Our target is a Fido domain-containing protein from Rhodobacterales: MARRHYRLTLADALTAHEEALTYGGRDGIGSLHLIESALGRPYSGYHRPIAHKAAAVLHSMIGNHGFVDANKRTAWLLVEILIDRSGYRLDIPDDEPIDDLVAAVAAGQMGFDDLILWFGDRLEPR

We start from this antibody Fv, with its heavy chain (HC) and light chain (LC) each numbered sequentially: VH: QVQLVQSGAEVKKPGSSVKVSCKASGYTSTSSNSSWVRQAPGQGLEYLGYIKYSNGKTNYNDKFKGRVTITADKSTSTAYMELSSLRSEDTAVYYCARSLFRFGDAPLGVWGQGTMVTVSS VL: DVVMTQSPLSLPVTLGQPASISCRSSQSLLSPSGNNLLYWFQQRPGQSPRRLIYKASDRDSGVPDRFSGSGSGTDFTLKISRVEAEDVGVYYCMQNLQFPPTFGQGTKLEIK

A model of the two together, with the target as the first chain:
């Protein structure tokens, strides 16, 4: 099935960050360059499948830490935008929180290749 | 910042229905839900139910089952709560609130301004 | 439904003095992952509720550090180390372990 993948923008990241802050955290951008670097990484040509792009966004947004606060929440919200607007759904039980996943990424315990498999097991075409 | 703006106050007769809207400014995540809570004058808080924006699934407090219906329109970032067969005991301020249900630190993190519904003959 | 019981229901306090509010649940609020799913809200006169504390002890961003939560299982406490005039209002505990979320009766904090 041929699917065009949505290209995340800086506006998407700022919008996702605004929503993330409503649930707590200090406002502010630590490094705009690190935010833009994370947003560009999925489109470097090395990440063709949607699972690879989702993993790249999550991993880079958390690891680059471009915002002062709420990077984990922002990263997840951006992944949702990418997946939804690319014509996919993410098959996770409604009662399953993402707290442990994003914490493991931030701690370096969940690497990029692990995330590819995690998303690959849960992504479905819509 | 996300803000929740509710529709205006309503005066209703017993036996009728009321529908309160809750519009979010800004982005609405598929990981969020619209929750509804009420507060009778001088009384505490009582949870009615929620709707998830991702799939439209609802869950209602059994106390209101059969009388409450919660809906949402993701394209307009607006949720609605309808309460039918109104009684004088339903006189209350009705709040919408938002939770990011994928994160355990996010229940009822954002609240609307409230909508007074008065049920009187 | 889980019953949440607050005490006291009325709490007159002298400015600058500490305040303590108790919340007891009819069953343990400890989740399988080890978190206490207990939350504290403040409602200032004429305003909507505002969340102060999540998961029993974690302070929301922007909440002054004079507010602290503690407790586990069935017994929880909200403390204000030094009450200020803007702290006047009603405080509610809420459990979110079992649907529906349920609230305590509220504690009205007033300045003497």
């Amino acid at each position: 099935m041929a699917r065009r993948h949505y290209r995340l923008t800086l506006a998407d990241a700022l919008t996702a960050h605004e929503e993330a802050l409503t649930y707590g955290g200090r406002d502010g951008i630590g490094s705009l360059h690190l935010i833009e670097s994370a947003l560009g990484r999925p489109y470097s040509g090395y990440h063709r499948p949607i699972a690879h792009k989702a993993a790249a966004v999550l991993h880079s947004m958390i690891g680059n830490h471009g915002f002062v606060d709420a990077n984990k929440r922002t990263a997840w919200l951006l992944v949702e935008i990418l997946i939804d607007r690319s014509g996919y759904r993410l098959d996770i039980p409604d009662d399953e929180p993402i707290d442990d996943l994003v914490a493991a990424v931030a701690a370096g315990q969940m690497g990029f290749d692990d995330l590819i498999l995690w998303f690959g097991d849960r992504l479905e075409p819509r | 910042q996300v803000q929740l703006v509710q529709s205006g106050a309503e005066v209703k007769k017993p036996g009728s229905s009321v529908k309160v809207s809750c519009k979010a400014s800004g982005y609405t995540s598929t990981s969020s839900n619209s929750s509804w809570v009420r507060q009778a004058p001088g009384q505490g808080l009582e949870y009615l139910g929620y709707i998830k924006y991702s799939n439209g699934k609802t869950n209602y407090n059994d106390k209101f089952k059969g009388r409450v219906t919660i809906t949402a329109d993701k394209s307009t970032s607006t949720a609605y709560m309808e309460l039918s067969s109104l009684r004088s005991e339903d006189t209350a301020v009705y709040y919408c609130a938002r939770s990011l249900f994928r994160f355990g630190d996010a229940p009822l993190g954002v609240w609307g301004q409230g909508t007074m519904v008065t049920v009187s003959s | 439904d889980v019953v949440m019981t607050q005490s006291p229901l009325s709490l007159p306090v002298t400015l600058g003095q500490p305040a303590s509010i108790s919340c007891r649940s009819s069953q343990s609020l400890l989740s399988p992952s080890g978190n206490n799913l207990l939350y504290w809200f403040q409602q200032r006169p004429g305003q909507s509720p505002r969340r102060l504390i999540y998961k029993a002890s974690d302070r929301d961003s922007g909440v002054p550090d004079r507010f602290s939560g503690s407790g586990s299982g069935t017994d929880f406490t909200l403390k204000i180390s030094r009450v200020e005039a803007e702290d006047v209002g009603v405080y509610y505990c809420m459990q979110n372990l079992q649907f529906p979320p349920t609230f305590g009766q509220g504690t009205k904090l007033e300045i003497k």

Nothing here has been measured: every structure and every effect on binding is a model's prediction.

## Mutant 1

We begin with HC Tyr27His, Phe101Tyr and Asp105Glu, and predicted affinity decreases sharply. In the parent, our best design so far, HC Tyr27 rests against target Ile81, HC Phe101 grazes target Asp94, and HC Asp105 forms a salt bridge with target Arg73. The swaps look conservative, yet the mutant cannot be placed reliably, so we cannot tell which matters.

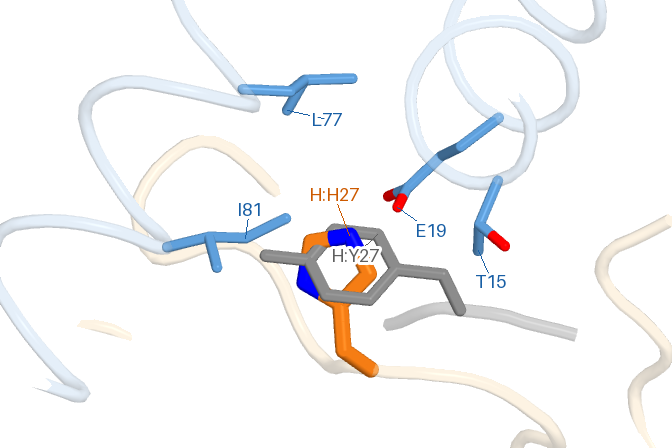
HC Tyr27His, with the old side chain gray, the new one orange, and target Thr15, Glu19, Leu77 and Ile81 blue. Only one of the repeated predictions is pictured each time, with dashes for its possible hydrogen bonds; the text goes by what most predictions agree on, which may be fewer bonds.

## Mutant 2

HC Ser31Asp with Gly104Ile is predicted to weaken binding. The serine's hydrogen bonds to target Trp76 and Glu80 give way to a negative charge beside that glutamate. HC Ile104 keeps the backbone bond to target Asp99, so repulsion and lost bonds at HC 31 are the likelier cause.

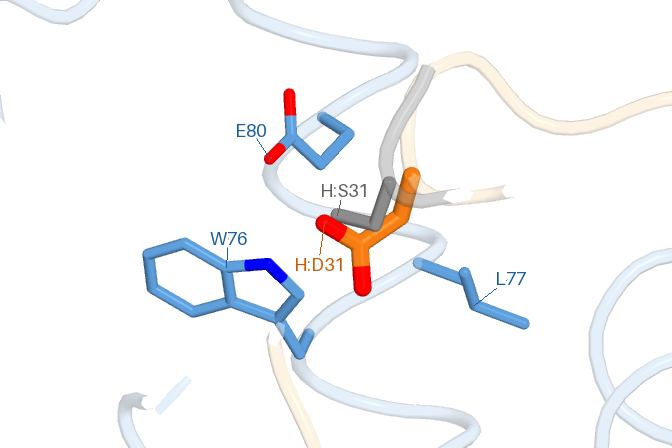
HC Ser31Asp with target Trp76, Leu77 and Glu80.

## Mutant 3

With HC Tyr27Val, Thr30Tyr and Ser32Tyr, predicted affinity decreases greatly. In the parent, HC Thr30 hydrogen-bonds to target Glu80, while HC Ser32 skims target Glu19 and Tyr23. Bulky rings may crowd this part of CDR-H1, but we have no dependable structure to check.

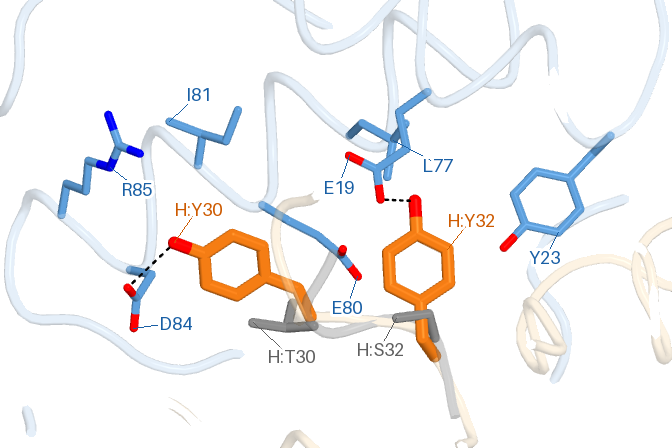
HC Thr30Tyr and Ser32Tyr with target Glu19, Tyr23, Glu80 and Asp84.

## Mutant 4

Next come HC Tyr27Phe, Thr28Lys and Arg102His, which are predicted to weaken binding severely. HC Arg102 normally hydrogen-bonds to the backbone of target Ile92, Pro93 and Glu96. Histidine probably lacks that reach, though the mutant's placement is too uncertain to say.

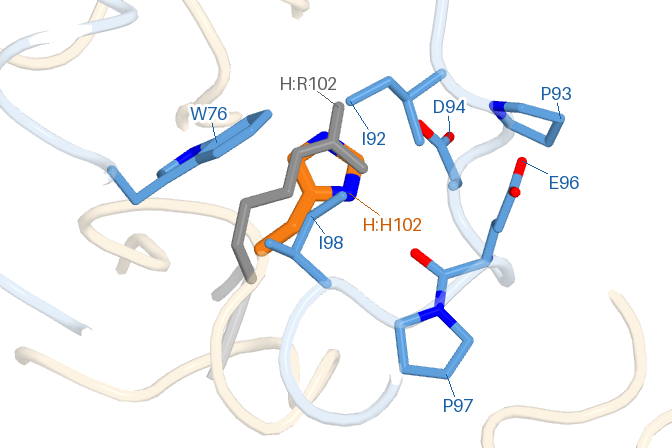
HC Arg102His with target Ile92, Pro93, Glu96 and Ile98.

## Mutant 5

HC Ser99Trp and Phe101Lys bring a large decrease in predicted affinity. The original CDR-H3 residues only brush target Tyr23 and Asp94, respectively, and no convincing complex emerges for the mutant. The contacts leave this result unexplained.

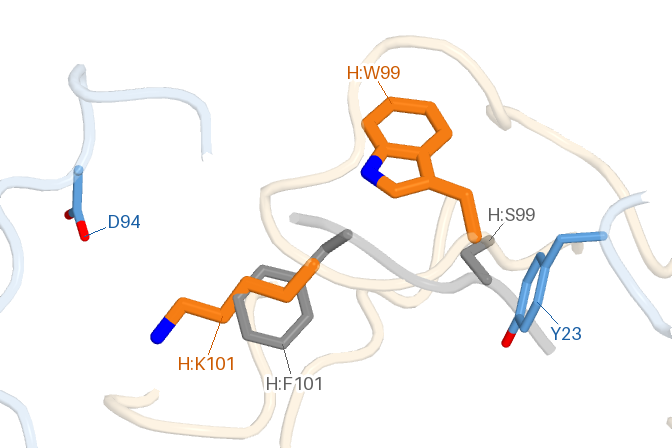
HC Phe101Lys and Ser99Trp with target Tyr23 and Asp94.

## Mutant 6

Pairing HC Arg102Leu with Asp105Glu is predicted to weaken binding greatly. Leucine's side chain cannot donate arginine's hydrogen bonds, and the longer glutamate may misalign the salt bridge to target Arg73. Both ideas are inferences, since the new contacts are unresolved.

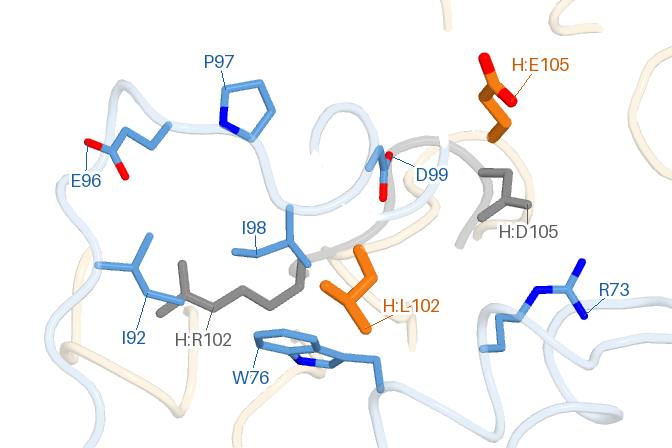
HC Arg102Leu and Asp105Glu with target Arg73, Ile92, Glu96 and Ile98.

## Mutant 7

Now take HC Arg102Gly and Gly104Ser: predicted affinity increases. Arginine's side-chain contacts disappear, but glycine keeps the backbone pairing with target Ile98 and extends it to Asp99. HC Ser104 retains a backbone bond to that aspartate and adds one through its hydroxyl.

Small residues may let the loop lie closer to the target, although we cannot credit either swap alone. This mutant becomes the parent.

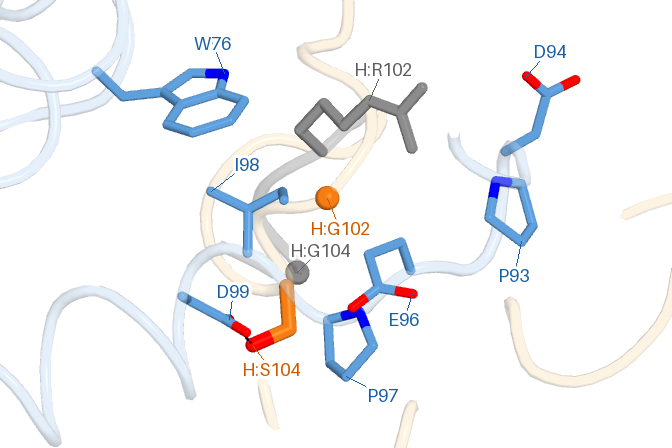
HC Arg102Gly and Gly104Ser with target Glu96, Pro97, Ile98 and Asp99.

## Mutant 8

After HC Ser104Pro and LC Ser33Asn, predicted affinity decreases steeply. Proline has neither a backbone NH nor a hydroxyl, and the bonds to target Asp99 vanish. LC Asn33 preserves serine's hydrogen bond to target Asp100, so suspicion falls on the proline.

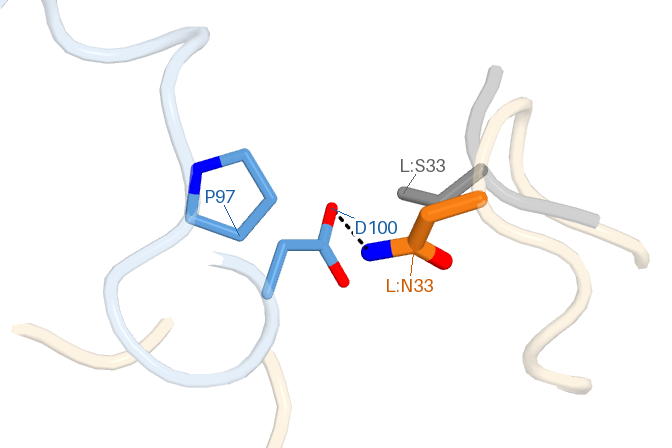
LC Ser33Asn with target Pro97 and Asp100.

## Mutant 9

HC Ser29Asp and Lys57Gln are predicted to weaken binding substantially. HC 29 loses its hydrogen bonds to target Glu19 and gains a salt bridge to target Arg85, but sits near the target's negative Asp84. At target Asp94, the HC 57 salt bridge becomes a hydrogen bond, and the bridge from HC Lys52 goes too. The new ion pair apparently cannot cover these losses.

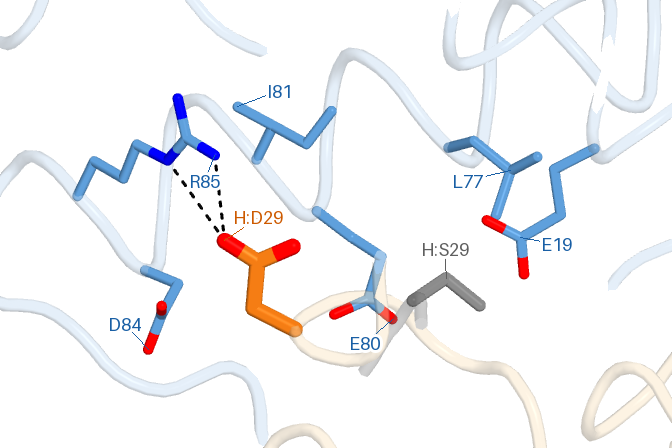
HC Ser29Asp with target Glu19, Asp84 and Arg85.

## Mutant 10

Combine HC Thr30Leu with Ala106Val, and predicted affinity decreases markedly. Leucine lies against target Glu80 and Asp84 but loses threonine's hydrogen bond to the glutamate. Valine, like alanine, contacts target Tyr23. Covering an acid without offering a polar partner is a plausible cost.

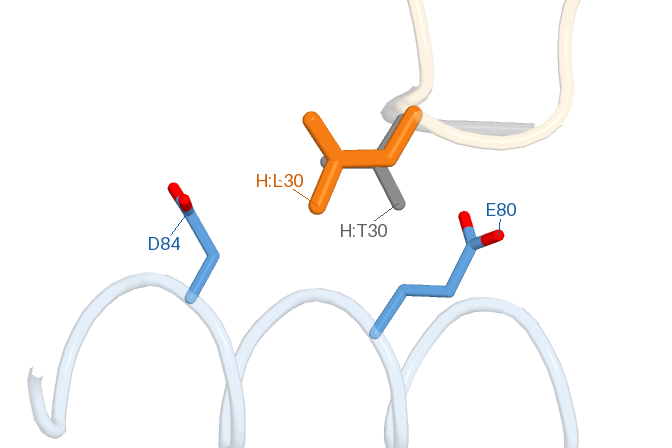
HC Thr30Leu with target Glu80 and Asp84.

## Mutant 11

For HC Tyr27Leu with Gly102Asn, the prediction is much weaker binding. Leucine gives up the ring's contacts with target Thr15 and Ile81, while asparagine loses the backbone pairing with target Ile98 and Asp99. Either loss could be responsible.

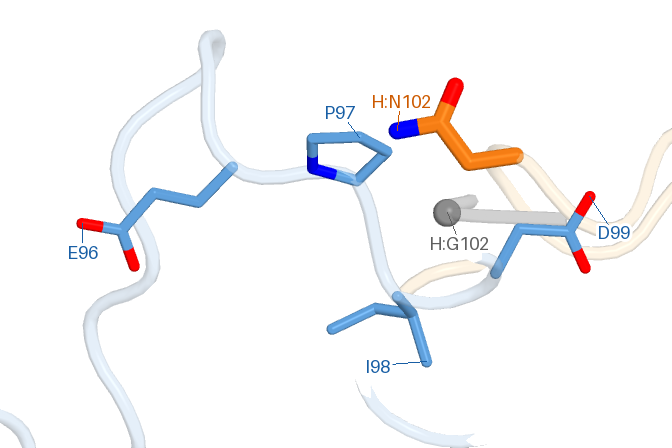
HC Gly102Asn with target Glu96, Pro97, Ile98 and Asp99.

## Mutant 12

Together, HC Asn33Ile, LC Asp60Phe and LC Phe99Ser are predicted to strengthen binding. None of the new residues touches the target consistently, and of the old ones LC Asp60 merely grazes target Tyr23.

The benefit may be indirect: HC Ser32 gains a hydrogen bond to target Glu19, HC Phe101 meets target Ile92, and LC Arg51 settles against target Tyr23. We carry all three swaps forward.

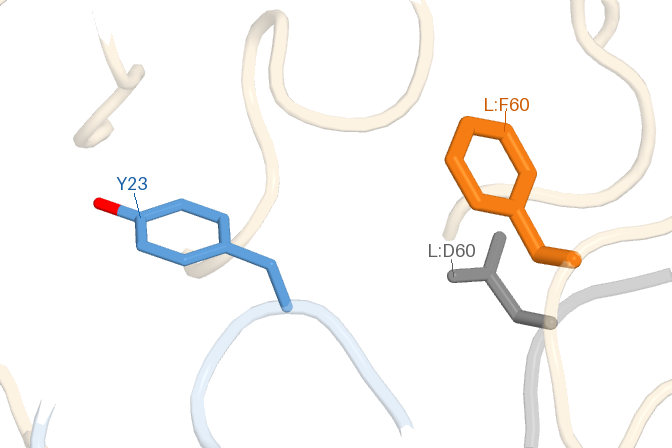
LC Asp60Phe with target Tyr23.

## Mutant 13

HC Lys57Asn and Arg98Met sharply decrease predicted affinity. The lysine's salt bridge to target Asp94 and the arginine's contact with target Tyr23 both go, and neither replacement finds a lasting partner. HC Asp105 also ends up near target Asp99, which may add repulsion.

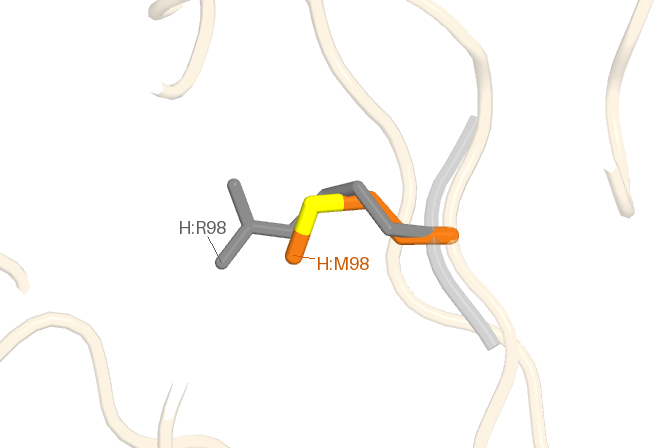
HC Arg98Met, with the parent overlaid on the new pose and no target residue near enough to draw.

## Mutant 14

Here HC Ser31Arg, HC Ser99Gly and LC Ser61Gly are predicted to weaken binding considerably. Arginine forms a salt bridge with target Glu80 but sacrifices serine's hydrogen bonds there and to target Trp76. LC 61 loses its bond to the backbone of target Gly25, while HC 99 stays peripheral. Fit may matter more than charge at HC 31, though that swap is not isolated.

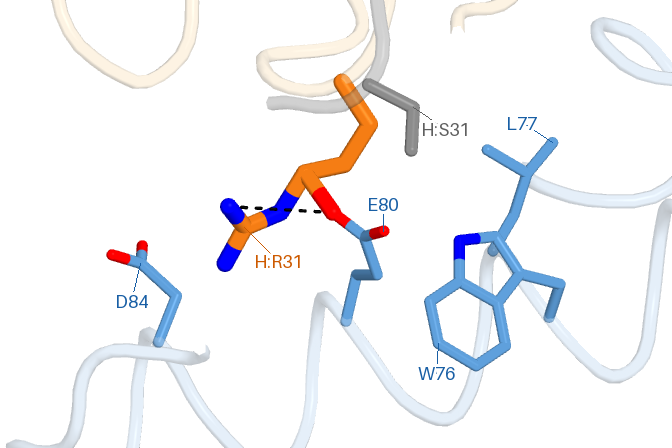
HC Ser31Arg with target Trp76, Leu77, Glu80 and Asp84.

## Mutant 15

With HC Pro107Val and LC Ser61His, predicted affinity increases. Histidine gives up serine's hydrogen bond and lies against both target Gly24 and Gly25, whose exposed backbone may suit a flat ring. HC 107 makes no stable contact before or after, so any contribution is probably through loop shape. Both swaps join the parent.

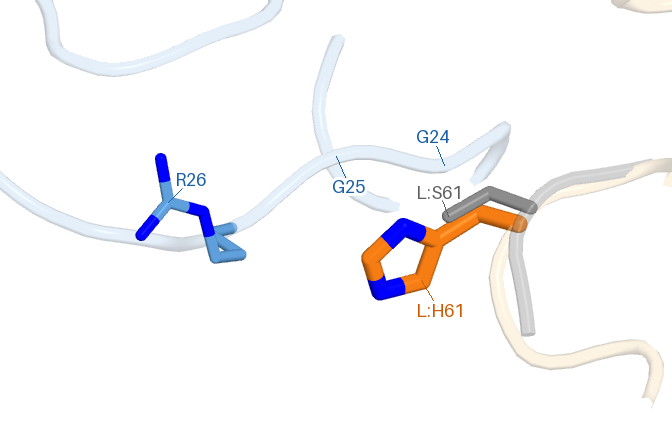
LC Ser61His with target Gly24, Gly25 and Arg26.

## Mutant 16

HC Thr30Tyr plus Leu100Gln is predicted to weaken binding. Tyrosine trades the hydrogen bond to target Glu80 for packing against it and target Asp84, and HC Ser31 loses its bond to target Trp76. Glutamine keeps leucine's contacts with target Tyr23 and Arg73 and adds Leu77, but its amide may suit that partly nonpolar patch poorly.

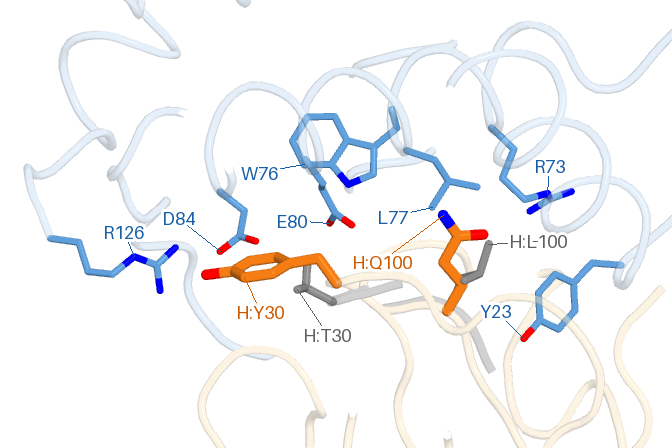
HC Leu100Gln and Thr30Tyr with target Tyr23, Arg73, Leu77, Glu80 and Asp84.

## What the predictions favor

Mutant 15 is our best design, with predicted affinity far above the start. It carries HC Asn33Ile, Arg102Gly, Gly104Ser and Pro107Val, plus LC Asp60Phe, Ser61His and Phe99Ser.

Here is its sequence: VH: QVQLVQSGAEVKKPGSSVKVSCKASGYTSTSSISSWVRQAPGQGLEYLGYIKYSNGKTNYNDKFKGRVTITADKSTSTAYMELSSLRSEDTAVYYCARSLFGFSDAVLGVWGQGTMVTVSS VL: DVVMTQSPLSLPVTLGQPASISCRSSQSLLSPSGNNLLYWFQQRPGQSPRRLIYKASDRFHGVPDRFSGSGSGTDFTLKISRVEAEDVGVYYCMQNLQSPPTFGQGTKLEIK

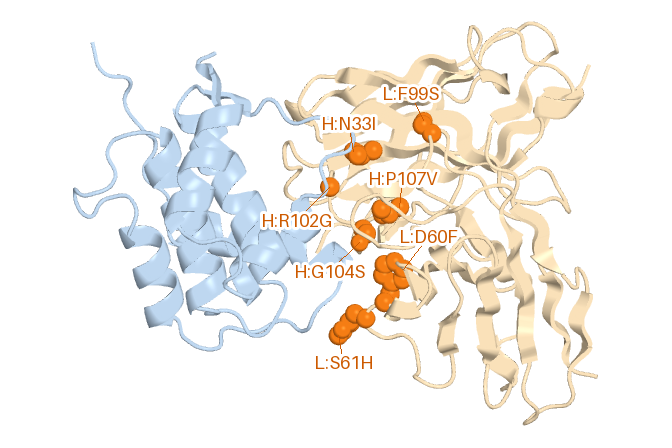
The whole final complex, with the target pale blue, the binder pale orange, and side chains that differ from the start as orange spheres.

Because the swaps come in groups, our lessons about single positions are inferences. The predictions favor small hydroxyl side chains facing the target's acids: HC Ser29 and Ser32 at Glu19, HC Thr30 and Ser31 at Glu80, and HC Ser104 at Asp99. They also favor glycine at HC 102 for backbone pairing, lysines at HC 52 and 57 for target Asp94, and aspartate at HC 105 for target Arg73.

For packing, the favored design sets HC Tyr27 against target Thr15, and hydrophobic HC Leu100, Phe101 and Phe103 across target Tyr23, Trp76, Ile92 and Ile98. The ring of LC His61 covers the target's Gly24 and Gly25.

The predictions argue against placing acids beside the target's acids, bulky residues at HC 30 or 31, and proline at HC 104. Above all, they favor preserving the hydrogen bonds from CDR-H1 and the CDR-H3 backbone.